# A nanobody against TusB: replacements at the interface

The site on TusB, a sulfur transfer complex subunit from Pasteurellaceae, mixes acidic side chains with aliphatic and aromatic ones across loops, strands and helices. A binder must cover the nonpolar surface while finding partners for the carboxylates it shields from water. All structures and effects described here come from computation, not from experiment.

Target sequence: MLYTFSQAVYDKNELNRYFQYMNEDDAVVLWQDGVLLAIKETDLLAESKAPIYVLDTDVQARGLVDLINDNWLISSDDLTELTNEVTPQFAL

Starting nanobody: QVQLVESGGGLVQAGGSLRLSCAASGSISRIYVMGWYRQAPGKQREVVATSWTERVTNYADSVKGRFTISRDNDKNTVDLQMNNLKPEDTADYYCRARIELRSGEEYVYWGQGTQVTVSS

This is the structural model for those sequences.
Amino acid sequence: MLYTFSQAVYDKNELNRYFQYMNEDDAVVLWQDGVLLAIKETDLLAESKAPIYVLDTDVQARGLVDLINDNWLISSDDLTELTNEVTPQFAL
Amino acid sequence: QVQLVESGGGLVQAGGSLRLSCAASGSISRIYVMGWYRQAPGKQREVVATSWTERVTNYADSVKGRFTISRDNDKNTVDLQMNNLKPEDTADYYCRARIELRSGEEYVYWGQGTQVTVSS
């Protein structure tokens, strides 16, 4: 399953529950304001079983390039490929 | 009905390079995520690098910039180019893939592993 997070703030219990259900065959995309989770939720993301991806243009637009793990950055083209290969999608 | 076979492990001096290869064979309809894991003696198995597509990849922080995963969907292979190897890279390296069979069923498969030893 592809989990896409577009908001800077989520209910903490709900967020913990999503990450608890994830496994190595899932993937996480942080985009739009969701890129802020990469700095607000560092412990949760560090423990994630699913790989974490963060859209580079949304990071750049918010001046966050120096604060975000460079390993996680993907382009818009990469995001398009990921959405075609990982199914189903769960937009949050 | 699916087999993952790793190759390319061995003994190498620190600063050296190795290329691991994993080939998937059998009754395969589609391969989803494919990648490399490693397990050092007395440690938990950890992700090294994964590939969702030929472009969308993920790396452990400890190997970023030194290791490159590459995937060939025509050959059903995933390779790991390991450069600037360090003694802490010493481990058994395992290929893993989520594979849809021609029957339509999906399973996770593991290879048997290949040993990498980096001497100082």
């Amino acid at each position: 399953m592809l989990y896409t997070f577009s908001q800077a703030v989520y209910d903490k219990n709900e967020l913990n529950r999503y990450f608890q259900y994830m496994n190595e065959d899932d993937a996480v995309v942080l985009w739009q304001d969701g890129v802020l989770l990469a700095i607000k939720e560092t412990d949760l993301l560090a423990e994630s079983k699913a790989p974490i991806y963060v859209l580079d243009t949304d990071v750049q637009a918010r001046g966050l390039v120096d604060l975000i793990n460079d390993n996680w950055l993907i382009s818009s083209d990469d995001l398009t490929e990921l959405t075609n290969e990982v199914t189903p999608q769960f937009a949050l | 009905q699916v087999q993952l076979v790793e190759s390319g492990g061995g003994l190498v001096q620190a600063g050296g390079s190795l290329r691991l290869s994993c080939a998937a064979s059998g009754s395969i309809s589609r391969i989803y995520v494919m990648g490399w894991y490693r397990q050092a003696p007395g440690k938990q198995r950890e992700v090294v690098a994964t590939s969702w597509t030929e472009r969308v990849t993920n790396y452990a922080d400890s190997v970023k910039g030194r290791f490159t995963i590459s995937r060939d969907n025509d050959k059903n292979t995933v390779d790991l180019q390991m450069n600037n190897l360090k003694p802490e890279d010493t481990a058994d390296y395992y290929c893993r893939a989520r594979i849809e069979l021609r029957s339509g069923e999906e399973y996770v498969y593991w290879g048997q592993g290949t040993q990498v030893t980096v001497s100082s």

Numbering is sequential along each chain rather than by an antibody scheme. Every replacement is in the nanobody, and each variant is compared with the template, the best design up to that point.

## 1. L101T

Consider L101T, at a CDR3 leucine with no steady target contact. Predicted binding is about unchanged, and the starting design remains the template. The threonine finds no partner either, suggesting that this position lies outside the interface.

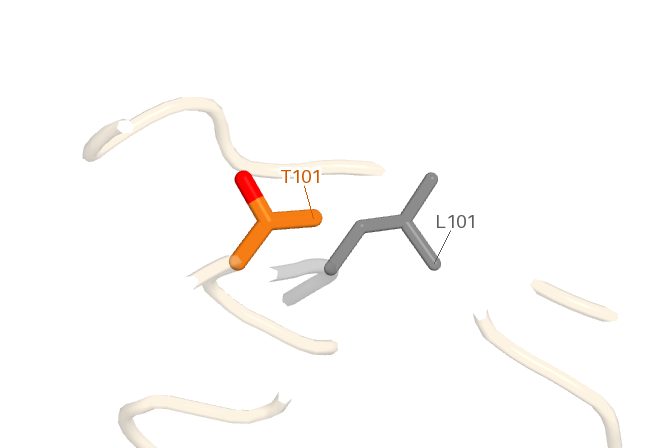
L101T, with no target residue close enough to draw; close-ups show the old side chain in gray, the new one in orange and target residues in blue. Throughout, dashed lines are the polar contacts of just the one model drawn; some don't hold up in repeat predictions, and the text doesn't count them.

## 2. N58L

Binder N58, in CDR2, rests against target P51 and Y53. When N58L is tried, modelled binding drops, and the template stays. The variant has no reliable docked arrangement, so contacts cannot explain why a nonpolar side chain fares worse beside a proline and a tyrosine.

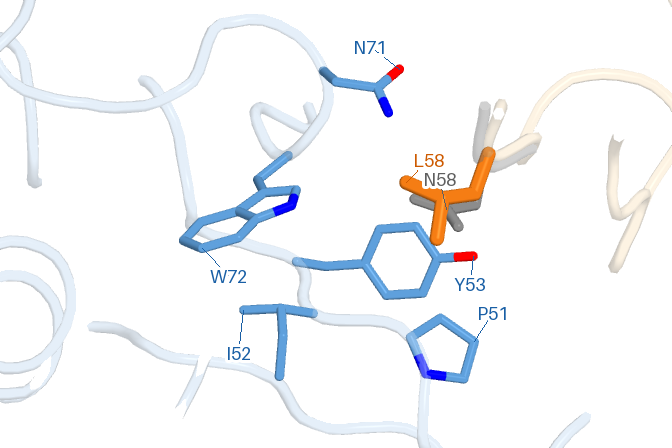
N58L with target P51, I52, Y53, N71 and W72.

## 3. V33H

V33H replaces a CDR1 valine that only grazes target D25. The variant is predicted to bind far better and becomes the template.

The histidine donates a hydrogen bond to the backbone of target E24 and lies against target P51. Its ring probably suits this spot because it offers both a polar nitrogen and a flat packing face, neither of which valine has.

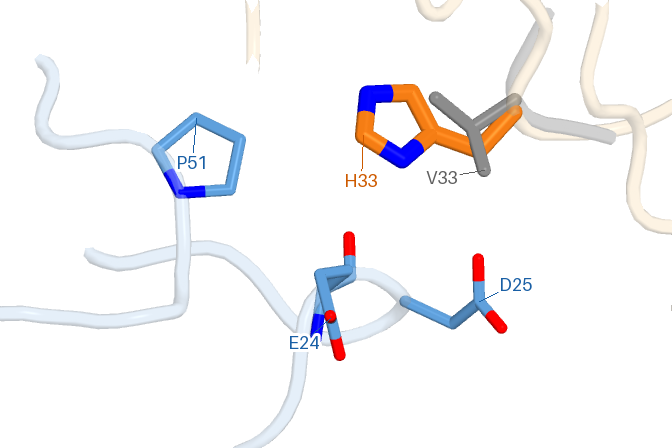
V33H with target E24, D25 and P51.

## 4. W52Y/T53S

In CDR2, binder W52 covers target D25, Y53, L82 and V86, while binder T53 hydrogen-bonds to target E81 and leans on E81 and E85. After W52Y/T53S, predicted affinity is far lower, and the template is kept.

No dependable pose emerges. Both side chains shrink, and losing the broad indole surface is a plausible cause, though the replacements are not separated.

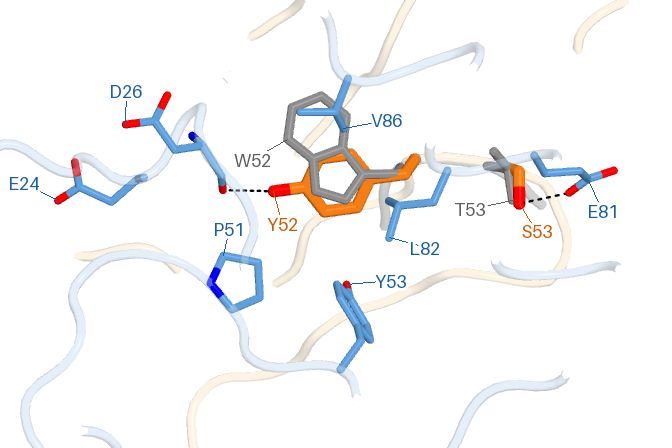
W52Y/T53S with target residues including P51, Y53, E81, L82 and V86.

## 5. T50I

Consider T50I, at a CDR2 threonine that makes no lasting target contact. It greatly weakens predicted binding and is dropped.

The isoleucine just reaches target E24, but binder H33 loses its hold on target E24 and P51, and binder Y59 its backbone bond to target N71. Binder W52 gains packing on target D26 and P51, evidently too little to compensate. The larger side chain may disturb how H33 sits.

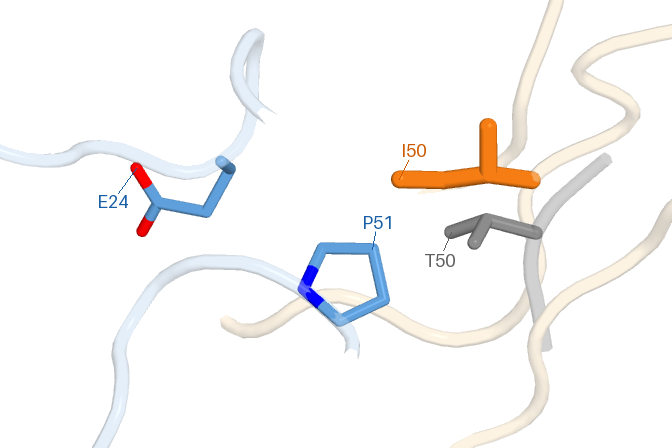
T50I with target E24 and P51.

## 6. Y59R/R98N

Binder Y59, in CDR2, bonds through its backbone to target N71, and binder R98, in CDR3, lies against target D25. With Y59R/R98N, modelled binding holds steady, and the template is unchanged.

R59 keeps the backbone bond and also reaches target N71 with its side chain, while N98 still touches target D25. The original contacts apparently do not require these particular side chains, although opposing effects could cancel.

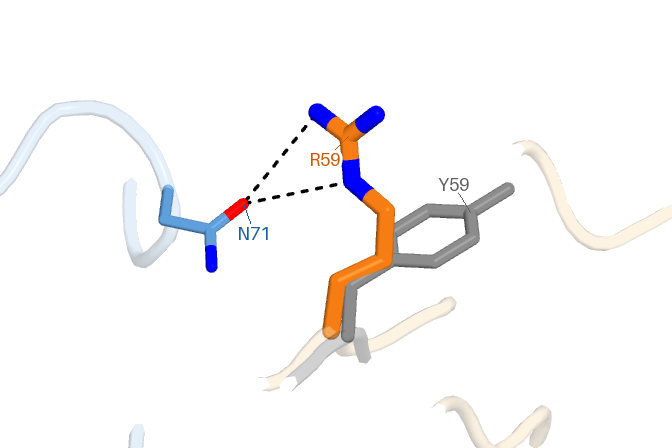
Y59R with target N71.

## 7. Y32I/R96K

Binder Y32, in CDR1, brushes target E85, and binder R96, in CDR3, forms a salt bridge with target D25. The Y32I/R96K variant is predicted to bind far worse and is set aside.

Its placement on the target is uncertain, so contacts offer no explanation. Lysine keeps the charge but lacks arginine's flat, multi-donor head; that could matter, as could the isoleucine.

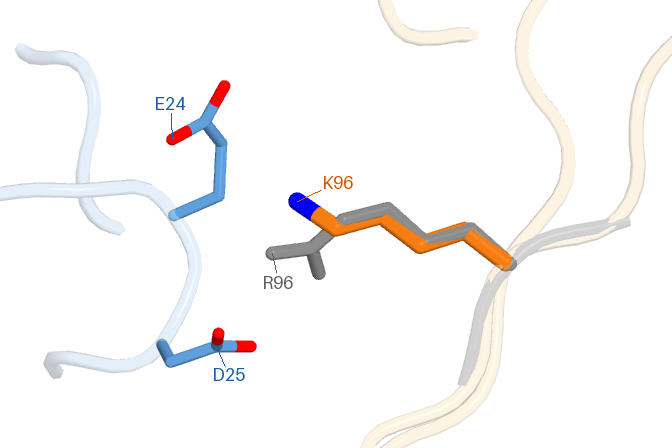
R96K with target E24 and D25, the variant laid onto the template's pose.

## 8. Y32R/T57P

Binder Y32 skims target E85, and binder T57, in CDR2, skims target Y53. After Y32R/T57P, computed affinity is much lower, and the template stands.

The nanobody shifts. R32 now meets the target E24 backbone and P51, while binder H33 loses P51 and P57 has no stable partner. Binder T53 and R55 lose their polar links to target E81 and D78, respectively. Proline, which restricts the backbone and lacks an amide hydrogen, may distort CDR2, but its effect is not isolated.

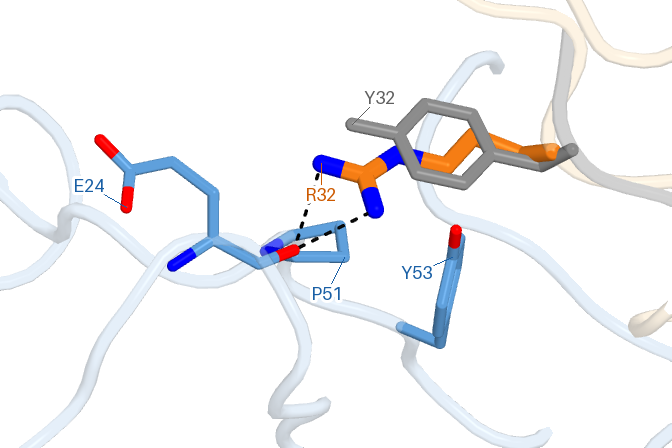
Y32R with target E24, P51 and Y53, the template laid onto the new pose.

## 9. I31Y/R98H

Consider I31Y/R98H, which changes a CDR1 isoleucine with no regular target contact and the arginine lying on target D25. Predicted binding worsens sharply, so neither replacement is kept.

Y31 settles against target E85 and H98 stays on target D25, but the pose moves. Binder R30 loses its salt bridge to target E85, and binder H33 leaves target E24 and P51. The added aromatic contact seems to come at the expense of better ones.

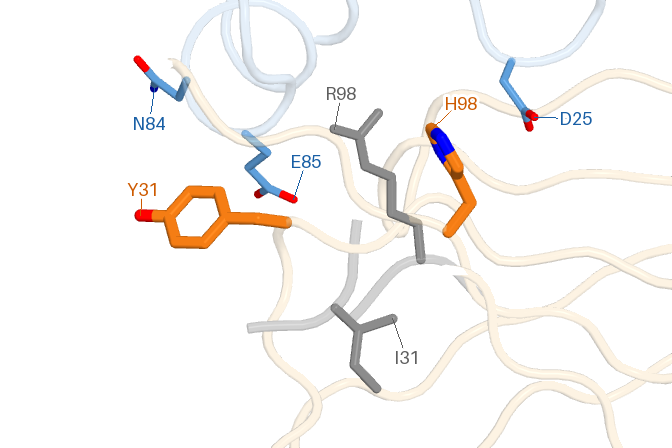
I31Y/R98H with target D25, N84 and E85, the template laid onto the new pose.

## 10. T50N/Y59F

Binder T50 has no steady partner, and binder Y59 has its backbone bond to target N71. When T50N/Y59F is tried, modelled binding falls, and the template stays.

Neither new residue holds the target. Binder framework residue D61 also loses its bond to target N71, and binder H33 comes off target P51 as binder W52 moves onto it. The same exchange occurs with T50I, hinting that threonine helps position these rings, though Y59F may contribute.

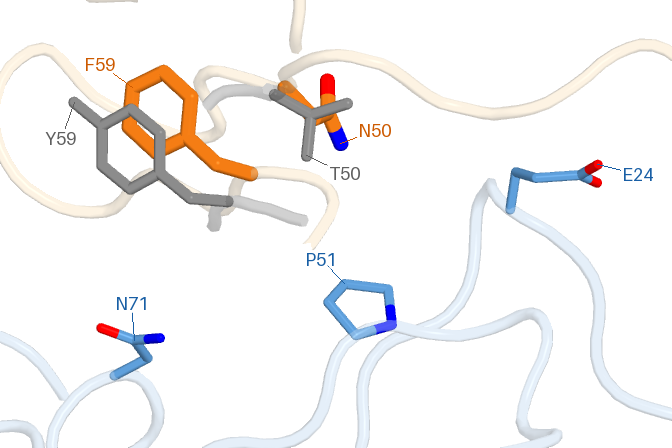
T50N/Y59F with target E24, P51 and N71.

## 11. Y32R/N58L

In the template, binder Y32 lightly touches target E85 and binder N58 contacts target P51. The Y32R/N58L variant is predicted to bind about as well and is not adopted.

R32 makes a salt bridge and a backbone hydrogen bond with target E85, and L58 spreads over target P51, N71 and W72. Binder D61 loses its bond to target N71. Each replacement has appeared in a poorer variant, so their effects seem to depend on context, and extra contacts alone promise no gain.

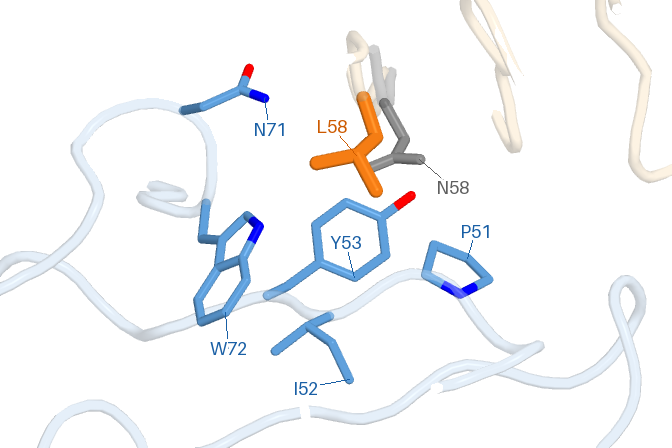
N58L with target P51, I52, Y53, N71 and W72.

## 12. N58D

N58D puts a charge on the binder side chain next to target P51. After this replacement, predicted affinity is lower, and the template is retained.

The aspartate still contacts target P51, and binder R96 even gains a salt bridge to target E24. The likely cost is partly burying a carboxylate against a proline, on a target that is already acidic.

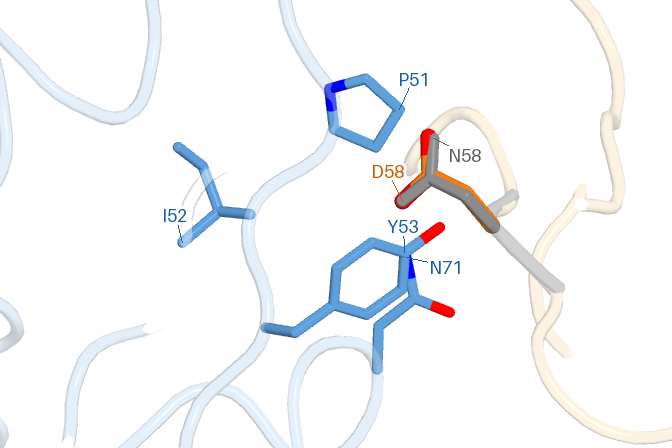
N58D with target P51, I52, Y53 and N71.

## 13. I31T/R96K

Consider I31T/R96K, where binder I31 has no steady partner and binder R96 pairs with target D25. It weakens predicted binding and is not carried forward.

K96 preserves the salt bridge, and T31 grazes target E85. Elsewhere, the binder T57 backbone gains a bond to target Y53, but binder H33 loses target P51, and binder Y59 and D61 let go of target N71. Those losses may explain the decline, without showing which replacement causes it.

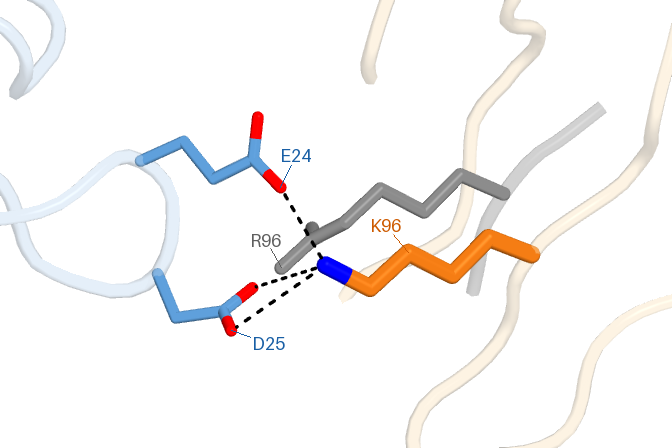
R96K with target E24 and D25.

## 14. Y32N/N58H

Binder Y32 sits at the fringe of target E85, and binder N58 rests on target P51. With Y32N/N58H, modelled binding rises, and this variant becomes the template.

The new side chains keep much the same contacts. The binder T57 backbone gains a hydrogen bond to target Y53, while binder T53 stops packing against target E81. Histidine may fit the proline well and steady the neighboring backbone, but the gain belongs to the pair.

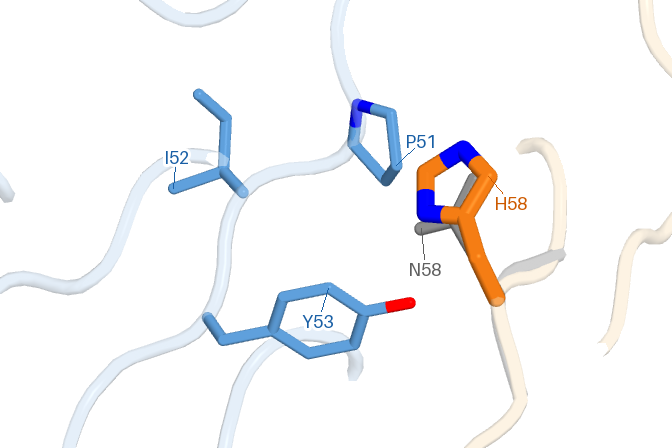
N58H with target P51, I52 and Y53.

## 15. N32K/E54S

Binder N32 only brushes target E85, and binder E54, in CDR2, has no stable contact. The N32K/E54S variant is predicted to bind better and takes over as the template.

K32 remains peripheral, but S54 lies against target E81 and bonds through its backbone to target E85. Binder W52 adds packing on target D26 and trades packing on target Y53 for a hydrogen bond. Binder R30 loses its salt bridge to target E85, and binder T53 its bond to target E81. Both replacements make the binder more positive, which plausibly eases its approach to this acidic helix.

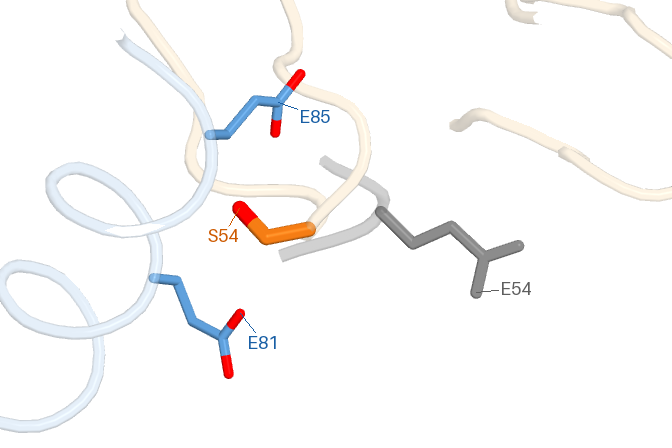
E54S with target E81 and E85, the previous template laid onto the new pose.

## 16. R30K/T53S

Binder R30, in CDR1, now just grazes target E85, whereas binder T53 grips it by packing and by backbone and side-chain hydrogen bonds. After R30K/T53S, computed affinity is lower, and the template stays.

K30 forms a salt bridge with target E85, and binder R55 regains one with target D78. However, S53 turns to target E81, binder S54 stops packing there, and binder W52 loses its target D26 contact and Y53 bond. Threonine's methyl group may help seat CDR2, although T53S is not tested alone.

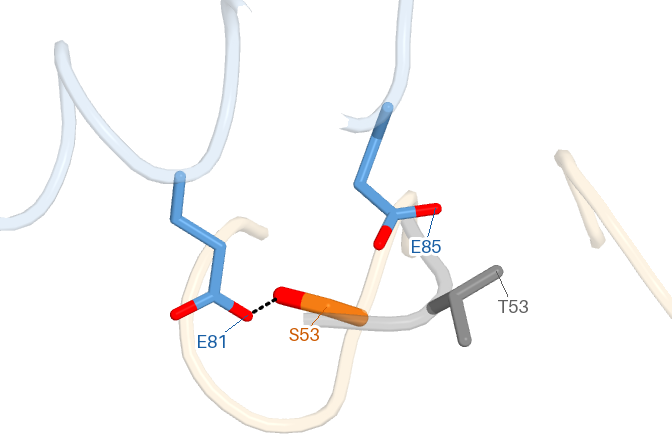
T53S with target E81 and E85.

## 17. K32W/R96K

Consider K32W/R96K. Binder K32 skims target E85, while binder R96 lies against target E24 and pairs with D25. The change worsens predicted binding and is dropped.

W32 packs against target E85. K96 keeps the salt bridge but not the target E24 contact, and binder W52 loses target D25. Every variant containing R96K fares worse, which suggests that arginine's shape matters, though another replacement always accompanies it.

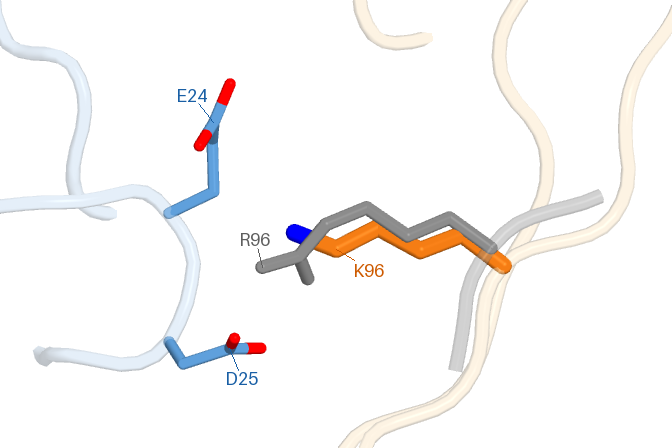
R96K with target E24 and D25.

## 18. S54R/Y59H

Binder S54 contacts target E81 and E85, and the binder Y59 backbone bonds to target N71. When S54R/Y59H is tried, modelled binding drops, and the template is kept.

H59 preserves the backbone bond, but R54 finds no steady partner despite the nearby acids. Binder W52 and T53 revert toward their earlier contacts, and binder R30 regains its salt bridge to target E85. Since glutamate also fails to engage from position 54, small size may matter more there than charge.

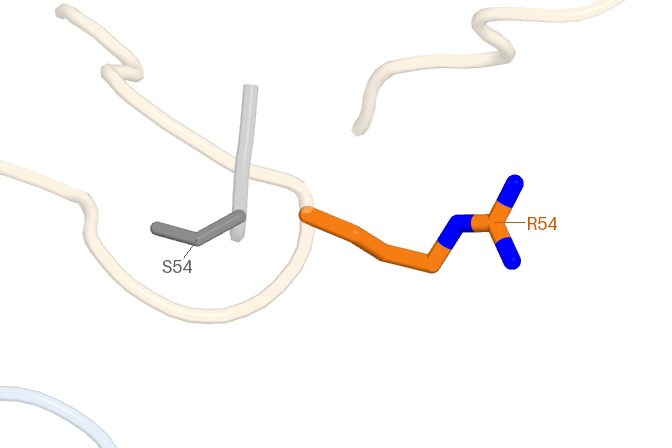
S54R, the template laid onto the new pose, with no target residue close enough to draw.

## What the target asks of a binder

The best design is variant 15, which carries Y32K/V33H/E54S/N58H relative to the start. It is predicted to bind far better than the starting nanobody, with a confidently modelled interface.

Final sequence: QVQLVESGGGLVQAGGSLRLSCAASGSISRIKHMGWYRQAPGKQREVVATSWTSRVTHYADSVKGRFTISRDNDKNTVDLQMNNLKPEDTADYYCRARIELRSGEEYVYWGQGTQVTVSS

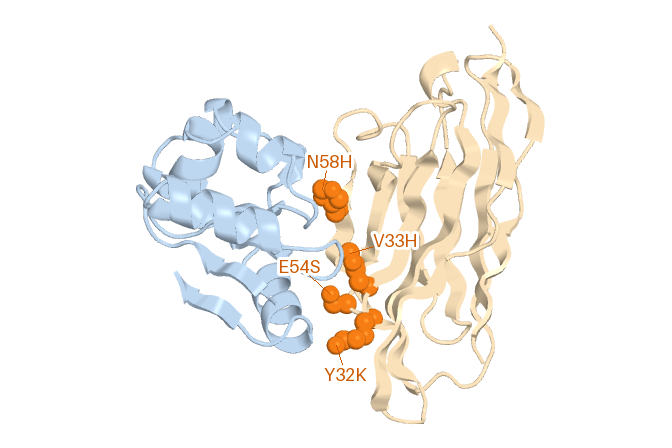
The final complex, with the target in pale blue, the binder in pale orange and side chains that differ from the start as orange spheres.

At the target's E24–D25 loop, the predictions favor hydrogen-bond donors and positive charge. Histidine at binder position 33, the only gain traced to a single replacement, ends up bonding to the E24 backbone and to D25. Arginine is preferred at binder position 96, while position 98 appears less strict.

CDR2 carries most of the remaining interface. The predictions favor a broad tryptophan at binder position 52, covering target D25–A27, L82 and V86, with binder V56 alongside on target Y53, D78 and L82. Threonine at binder position 53 and a small serine at 54 suit the target's E81–E85 helix, and histidine at 58 suits target P51 and Y53. These preferences rest on paired replacements or, for V56, on contacts alone. The backbones of binder T57 and Y59 bond to target Y53 and N71, respectively, with framework D61 and K64 also holding N71.

The predictions argue against isoleucine at binder position 50 and aspartate at 58. Less directly, they discourage proline at 57, long side chains at 54 and smaller ones at 52 and 53. A new salt bridge or aromatic contact offers little when it comes with H33 or CDR2 pulled out of place.